The target was PTS lactose/cellobiose transporter subunit IIA, from the Terrabacteria group.

Target sequence: MDEKNYEKAFQLIMNAGNSKSASVMAQEAAKKFDFDQADQHLKDAELEMRKAHQCQIDMIQQEAQGTPVEVNIILVHAQDHLTMAMMAMEQARELIEVYRILHKLMKQGEF

Starting nanobody (VHH), numbered sequentially along the chain: QVQLQESGGGSVQAGGSLRLSCVASGSTSGIYFMDWYRQAPGKQRELVAGISRYGDTVYGDFVKGRFTISRDNAKNTVYLQMDSLKPEDTAVYYCAAFARSSGGGPVTYWGHGTQVTVSS

In silico complex, binder last:
Amino acid sequence: MDEKNYEKAFQLIMNAGNSKSASVMAQEAAKKFDFDQADQHLKDAELEMRKAHQCQIDMIQQEAQGTPVEVNIILVHAQDHLTMAMMAMEQARELIEVYRILHKLMKQGEF
Amino acid sequence: QVQLQESGGGSVQAGGSLRLSCVASGSTSGIYFMDWYRQAPGKQRELVAGISRYGDTVYGDFVKGRFTISRDNAKNTVYLQMDSLKPEDTAVYYCAAFARSSGGGPVTYWGHGTQVTVSS
Repeated sequence: MDEKNYEKAFQLIMNAGNSKSASVMAQEAAKKFDFDQADQHLKDAELEMRKAHQCQIDMIQQEAQGTPVEVNIILVHAQDHLTMAMMAMEQARELIEVYRILHKLMKQGEF
Repeated sequence: QVQLQESGGGSVQAGGSLRLSCVASGSTSGIYFMDWYRQAPGKQRELVAGISRYGDTVYGDFVKGRFTISRDNAKNTVYLQMDSLKPEDTAVYYCAAFARSSGGGPVTYWGHGTQVTVSS
């Protein structure tokens, strides 16, 4: 694995970590019924996920051009971070919807 | 699985316009972004534009406001409006979807590509 692919893998890990952190912050904001902040944190999570995905695309292009990409512990670790960031963002999106419904019911439930 | 079908490519003269479409089918609920990439002969594939499920857009630096990406969620379709076309925009344009696979991990689906040719 050349030095440029190591740099892309580390960059992927960093952007995926930022995405996951933003997803956690989105859930925390929704828990307080601050949906404007929750939505903003989700947008931030998605932006960081896109950066991580671009790193993956860059590495895949090397393999598609006939240059083998050796699997190593850093590449496996980078893919794990991307997967965890995806799962965190999906969970945050679902939990935010649950909090929206709860908040709406709380406003209506004075009957 | 996600399947992507591009359309709208063709030949135009410099300064002209084209509109590309990409229709996604299959398991589309797991798609995070839909993007357009392009590849000219002898060059690497490069990002042209992308759009998230929340409507946020990105553009490659070479676009300089000439292209607009948009989406129609009801039709699972993403559009690339290309205006002020230049000969250097000549390439095969690919639709891509970044999604979660049925196994839970990240996957990118690619369309077959559509040729855009811009002549002087």

All structures and changes in binding described here were computed, and none was checked by experiment.

## Variant 1

Y32N, in CDR1, was predicted to leave the stability of the complex about unchanged. Tyr32 had rested against target Met86, Met89 and Glu90 and hydrogen-bonded to Glu90, whereas the smaller asparagine kept only the Met86 contact. The ring thus appeared dispensable, but the starting design remained the current lead.

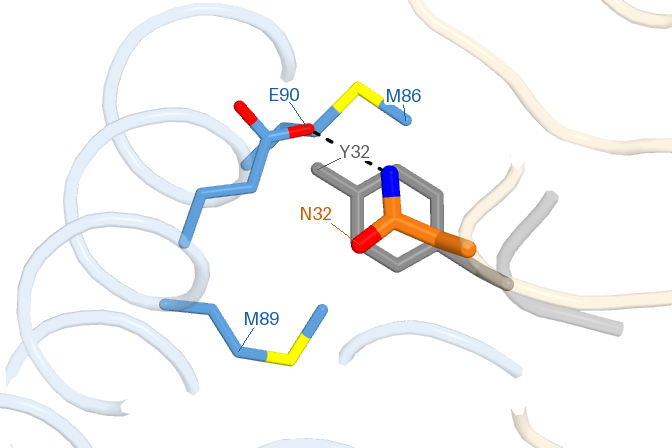
Y32N beside target Met86, Met89 and Glu90, with the old side chain gray, the new one orange and target residues blue. Dashes in these pictures mark polar contacts in a single prediction; a bond that most other predictions lack is treated as absent in the text.

## Variant 2

D35R+F98L was predicted to destabilize the complex greatly, and the variant could not be placed reliably. In CDR1, Asp35 had formed a salt bridge with target Arg50; in CDR3, Phe98 had covered target Met49, His53 and Met86. Repulsion between arginines and reduced hydrophobic packing were both plausible, but their effects could not be separated.

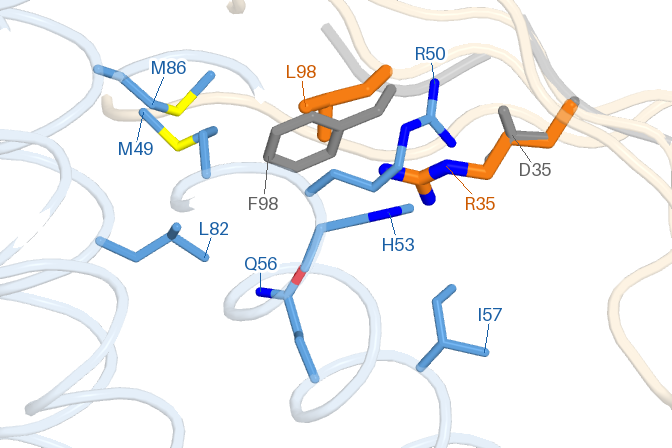
D35R+F98L laid onto the earlier pose, near target Met49, Arg50, His53 and Met86.

## Variant 3

Strong destabilization was predicted for the CDR2 pair S52R+D56Y. Ser52 had hydrogen-bonded to target Glu46, while Asp56 had held a like charge near that glutamate. The larger replacements may have crowded this patch, although no dependable binding geometry emerged to show it.

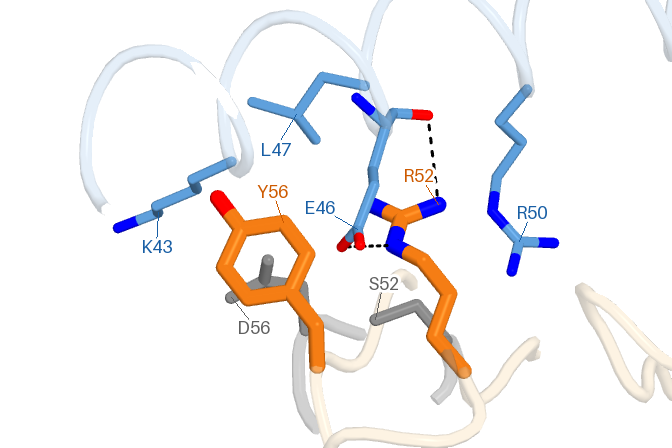
S52R+D56Y with target Lys43, Glu46, Leu47 and Arg50.

## Variant 4

Y54F, in CDR2, had little predicted effect on stability. Tyr54 had lain against target Glu46; without the hydroxyl, the ring only grazed target Glu46 and Arg93. Binder Phe33 also lost contact with target His53, apparently at little cost.

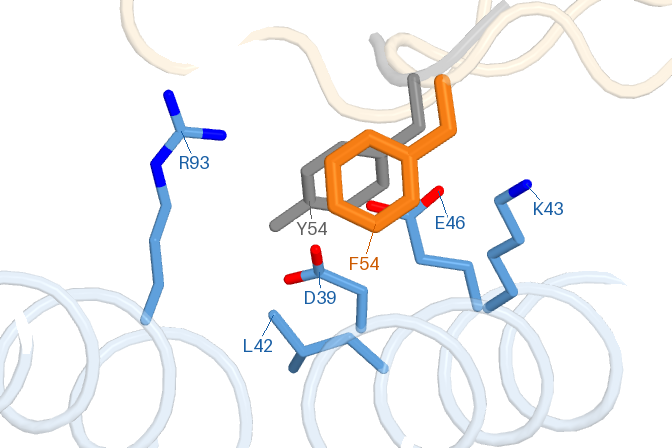
Y54F among target Asp39, Leu42, Lys43, Glu46 and Arg93.

## Variant 5

Y32W+D35N was predicted neither to stabilize nor to destabilize the complex appreciably. Trp32 retained the packing against target Met86, Met89 and Glu90 but not the hydrogen bond. At binder position 35, a hydrogen bond replaced the salt bridge to target Arg50, suggesting that a neutral polar partner could suffice. Binder Arg53 also no longer lay close to target Arg93.

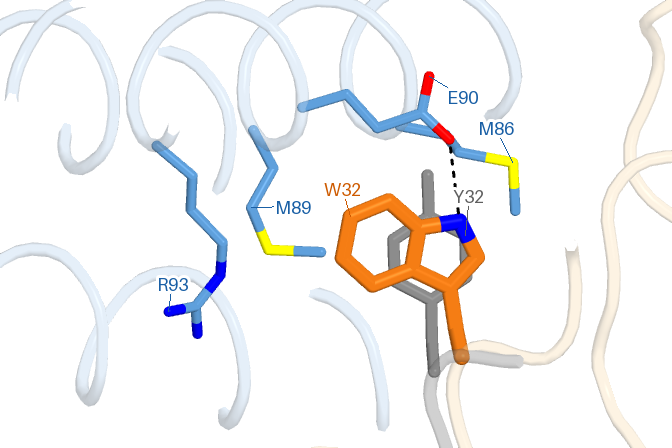
Y32W with target Met86, Met89, Glu90 and Arg93.

## Variant 6

With R53S, in CDR2, predicted stability stayed about level. Arg53 had placed its positive charge near target Arg93, whereas serine hydrogen-bonded to that residue, and binder Tyr54 gained contact with target Leu42. These seemingly favorable contacts did not explain the lack of improvement.

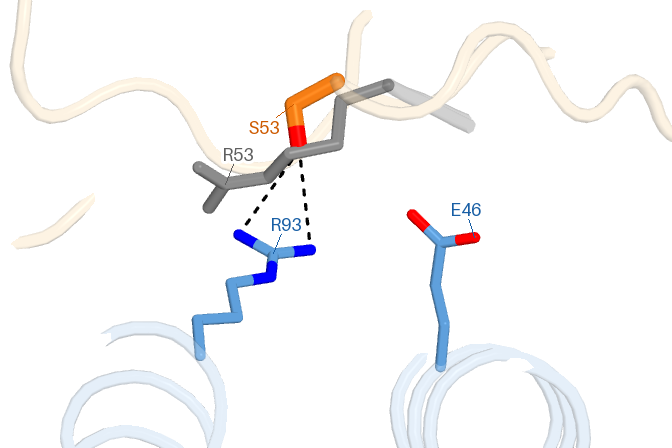
R53S near target Glu46 and Arg93.

## Variant 7

The CDR2 mutations I51T+S52N left the modelled complex about as stable as before. Ile51 had only brushed target Arg50, while Thr51 made a backbone hydrogen bond with it. Asn52 preserved the hydrogen bond to target Glu46 and added packing there, but binder Phe33 parted from target His53.

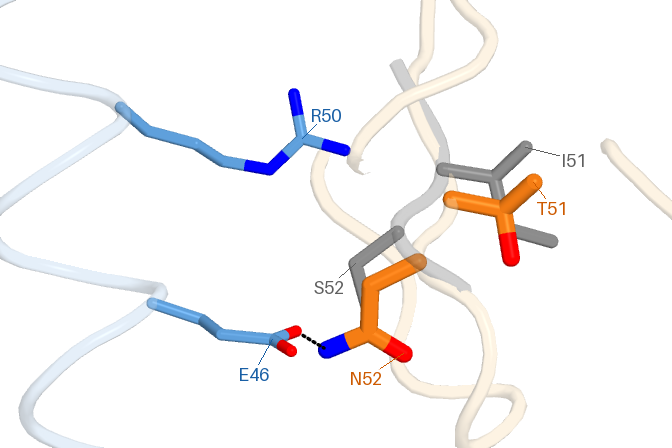
I51T+S52N beside target Glu46 and Arg50.

## Variant 8

F33V, in CDR1, was predicted to destabilize the complex. The Phe33 ring had lain against target Arg50 and His53, a surface that the short, branched valine probably could not cover. The variant's placement was too uncertain to assign new contacts.

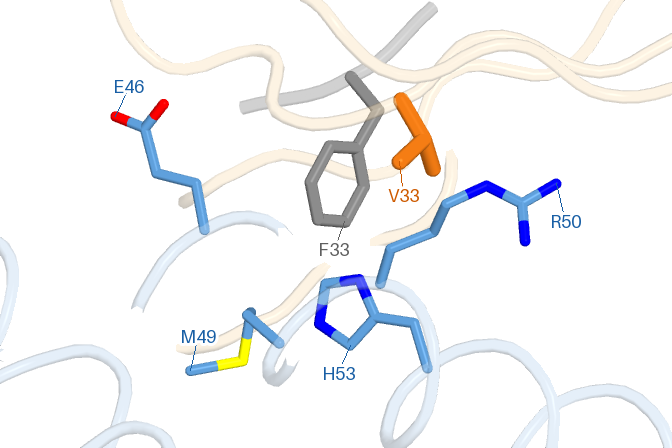
F33V with target Glu46, Met49, Arg50 and His53.

## Variant 9

No clear change in stability was predicted for Y54F+V58E, in CDR2. Phe54 contacted target Leu42 and Lys43 as well as Glu46, and Glu58 formed a salt bridge with target Arg50, against which valine had packed. Binder Asp56 paired with target Lys43, while binder Phe33 lost target His53. The cost of desolvating the charges may have offset the new salt bridges.

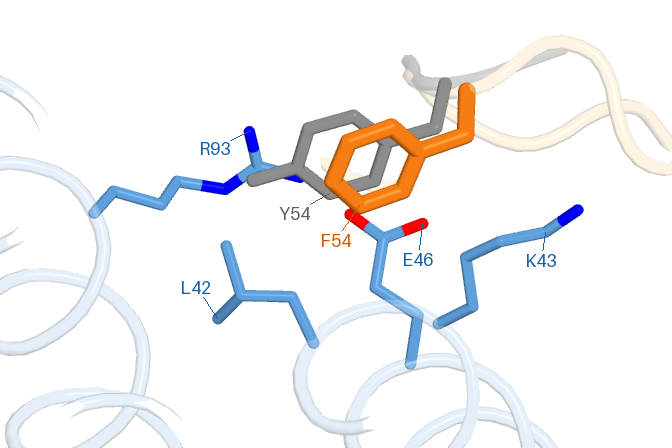
Y54F with target Leu42, Lys43, Glu46 and Arg93.

## Variant 10

F33E was predicted to destabilize the complex severely and gave no trustworthy pose. Glutamate might in principle have paired with target Arg50, but it removed the ring that had met that residue and target His53, and may have been repelled by target Glu46. Together with F33V, this suggested a need for a large, probably aromatic side chain.

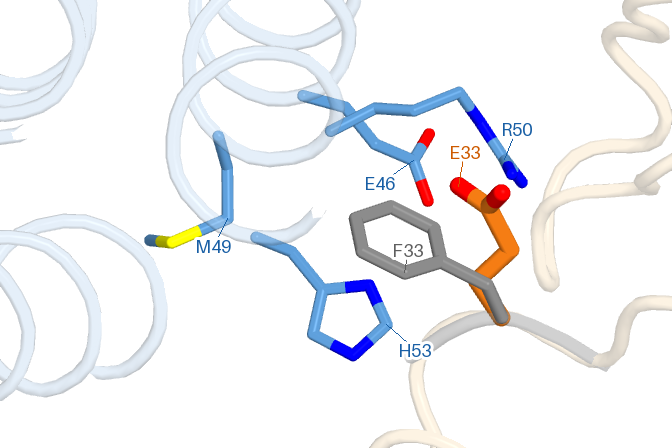
F33E laid onto the earlier pose, near target Glu46, Met49, Arg50 and His53.

## Variant 11

V58Y was essentially neutral for predicted stability. Tyrosine extended valine's contact with target Arg50 to target Leu47. Binder Arg53 left target Arg93 for a salt bridge with target Glu90, and binder Asp56 paired with that Arg93. Possibly offsetting these gains, binder Phe33 lost target His53, and framework Tyr37 lost its hydrogen bond to target Gln54.

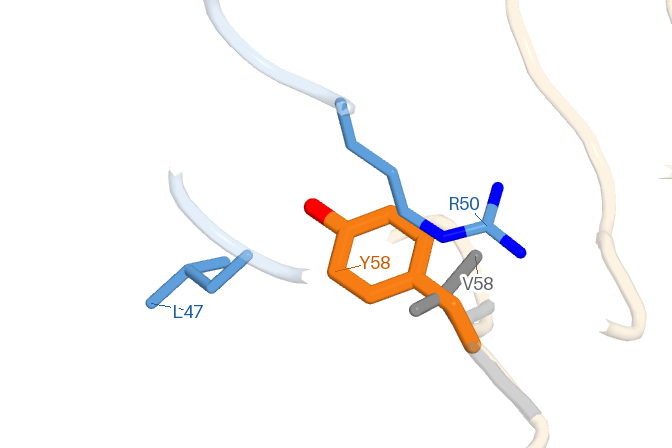
V58Y near target Leu47 and Arg50, with the old binder laid onto the new pose.

## Variant 12

The CDR3 pair F98M+R100K was predicted to destabilize the complex. Met98 kept phenylalanine's contacts with target Met49, His53 and Met86. Lys100, however, scarcely reached target Glu90, losing arginine's salt bridge and its packing there and against target Met86. Binder Phe33 also lost target His53. The losses at position 100 offered a plausible explanation, but neither mutation was tested alone.

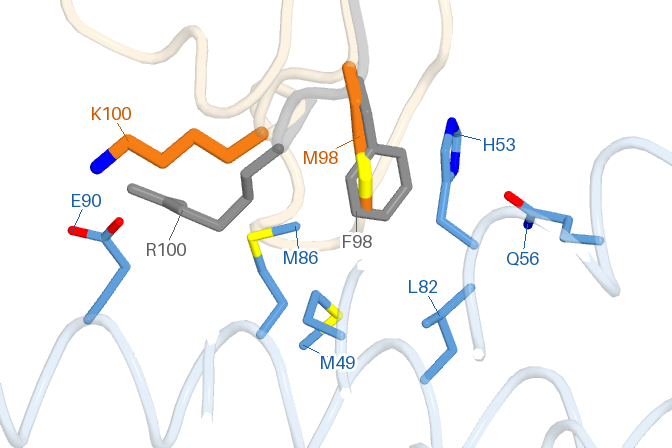
F98M+R100K with target Met49, His53, Met86 and Glu90.

## Variant 13

D56N was predicted to stabilize the complex, and this variant replaced the starting design as the current lead. Asp56 had faced the like charge of target Glu46; the similarly sized, neutral asparagine packed against that residue and hydrogen-bonded to it. Framework Arg45 also gained packing against target Gln61. Turning repulsion into a hydrogen bond probably outweighed the packing lost by binder Phe33, Arg100 and Pro106 against target His53, Glu90 and Thr83, respectively.

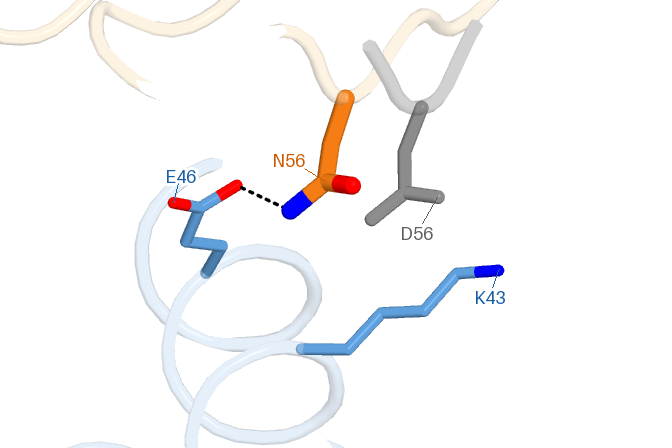
D56N beside target Lys43 and Glu46.

## Variant 14

Adding G50E, in CDR2, to the D56N lead was predicted to destabilize the complex. Glycine had made only marginal contact with target Arg50, whereas glutamate packed against it and formed a salt bridge. Binder Asp35, however, lost its own bridge to that arginine and hydrogen-bonded to target His53, which lost its bond to binder Thr108. The added acid seemed to compete with an existing network and was not kept.

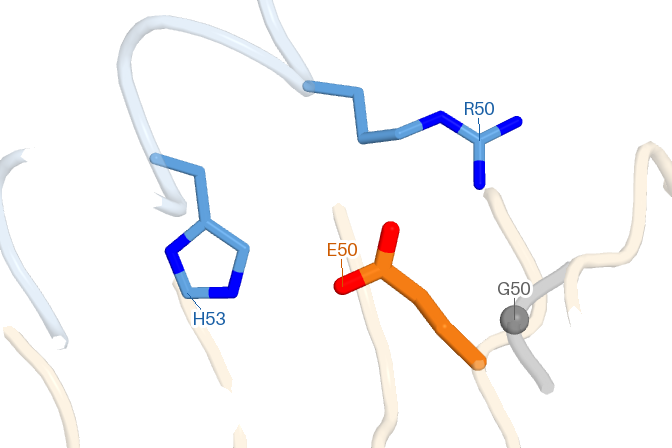
G50E near target Arg50 and His53.

## Variant 15

Y32N, now tested alongside Asn56, was predicted to stabilize the complex and was carried forward. Asn32 retained contact with target Met86 and a hydrogen bond to target Glu90, giving up tyrosine's other packing and its bond to the Met86 backbone. Binder Arg100 and Pro106 regained packing against target Glu90 and Thr83, although framework Tyr37 lost its bond to target Gln54 and framework Arg45 its packing against target Gln61. The smaller residue may have let CDR3 settle closer. Its neutral result in variant 1 indicated that the benefit depended on the background.

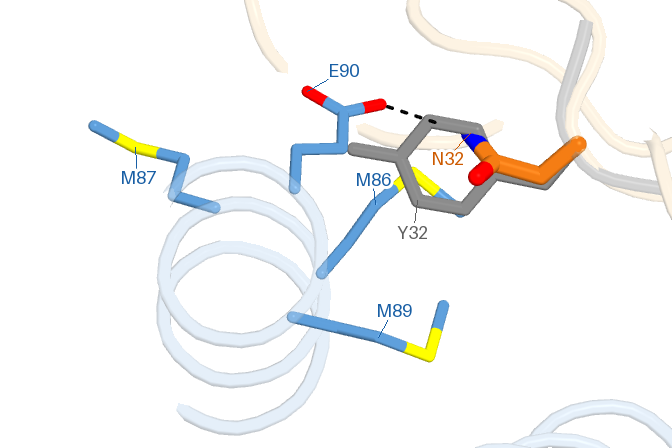
Y32N with target Met86, Met87, Met89 and Glu90.

## Variant 16

Stabilization was predicted for R53S+V58Y, and both mutations joined Y32N+D56N in the current lead. Arg53 had only skimmed target Glu90, whereas Ser53 hydrogen-bonded to target Arg93. Tyr58 reached target Leu47 as well as Arg50, and binder Asn32 gained packing against target Glu90. Each mutation had been neutral in the starting design, so the gain could have reflected their combination, the new background or both.

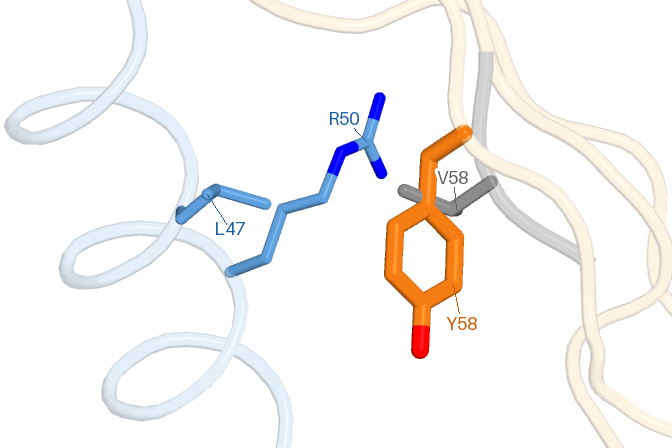
V58Y beside target Leu47 and Arg50.

## Variant 17

M34L+I51V made no appreciable difference to predicted stability and was not retained. Neither methionine nor leucine at CDR1 position 34 engaged the target consistently, and Val51, like isoleucine, only grazed target Arg50. Conservative changes with so little contact probably left the interface undisturbed.

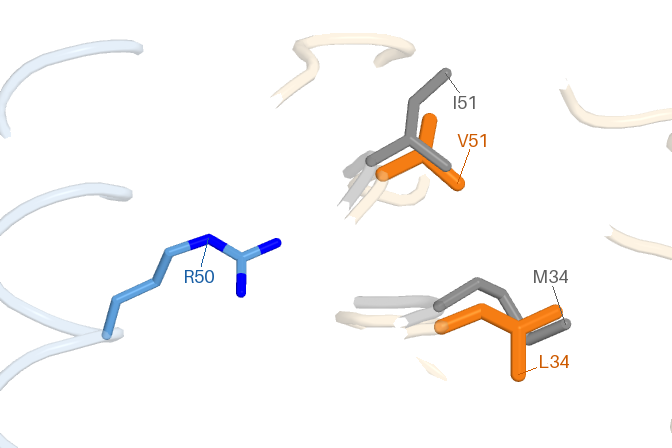
M34L+I51V with target Arg50.

## The best design and what the predictions favored

The best design was variant 16, carrying Y32N+R53S+D56N+V58Y. Together these mutations were predicted to stabilize the complex greatly relative to the start, and the interface was modelled with confidence.

Final sequence: QVQLQESGGGSVQAGGSLRLSCVASGSTSGINFMDWYRQAPGKQRELVAGISSYGNTYYGDFVKGRFTISRDNAKNTVYLQMDSLKPEDTAVYYCAAFARSSGGGPVTYWGHGTQVTVSS

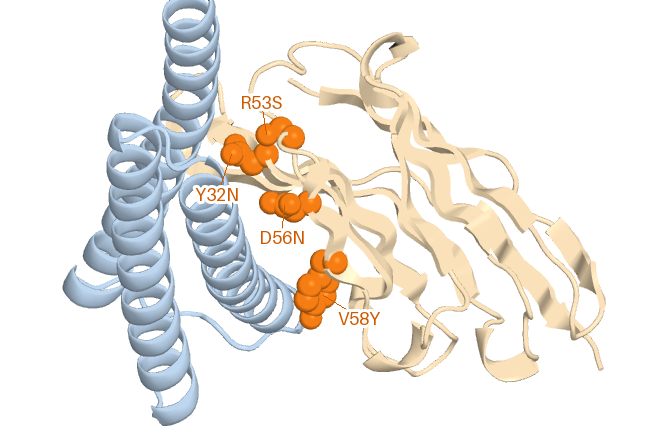
The whole final complex, with the target pale blue, the binder pale orange and side chains that differ from the start as orange spheres.

On this helical target surface, the predictions favored an aromatic center: binder Phe33 against target Glu46, Met49 and Arg50, and binder Phe98 against target Met49, His53, Leu82 and Met86. Binder Pro106 extended the packing across target Leu82, Thr83 and Met86. Around this center, binder Asp35 and Arg100 formed salt bridges with target Arg50 and Glu90, respectively, and binder Thr108 hydrogen-bonded to target His53.

Near target Glu46, Glu90 and Arg93, the predictions favored compact, neutral hydrogen-bonding residues, namely binder Asn32, Ser52, Ser53 and Asn56, with binder Tyr54 and Tyr58 covering target Leu42 and Leu47. Several of these choices helped only in combination. The predictions argued against a small or acidic residue at binder position 33, an acid at position 56 facing target Glu46, and a competing acid at position 50. They also disfavored D35R+F98L, S52R+D56Y and F98M+R100K, although these mutations were assessed only as pairs.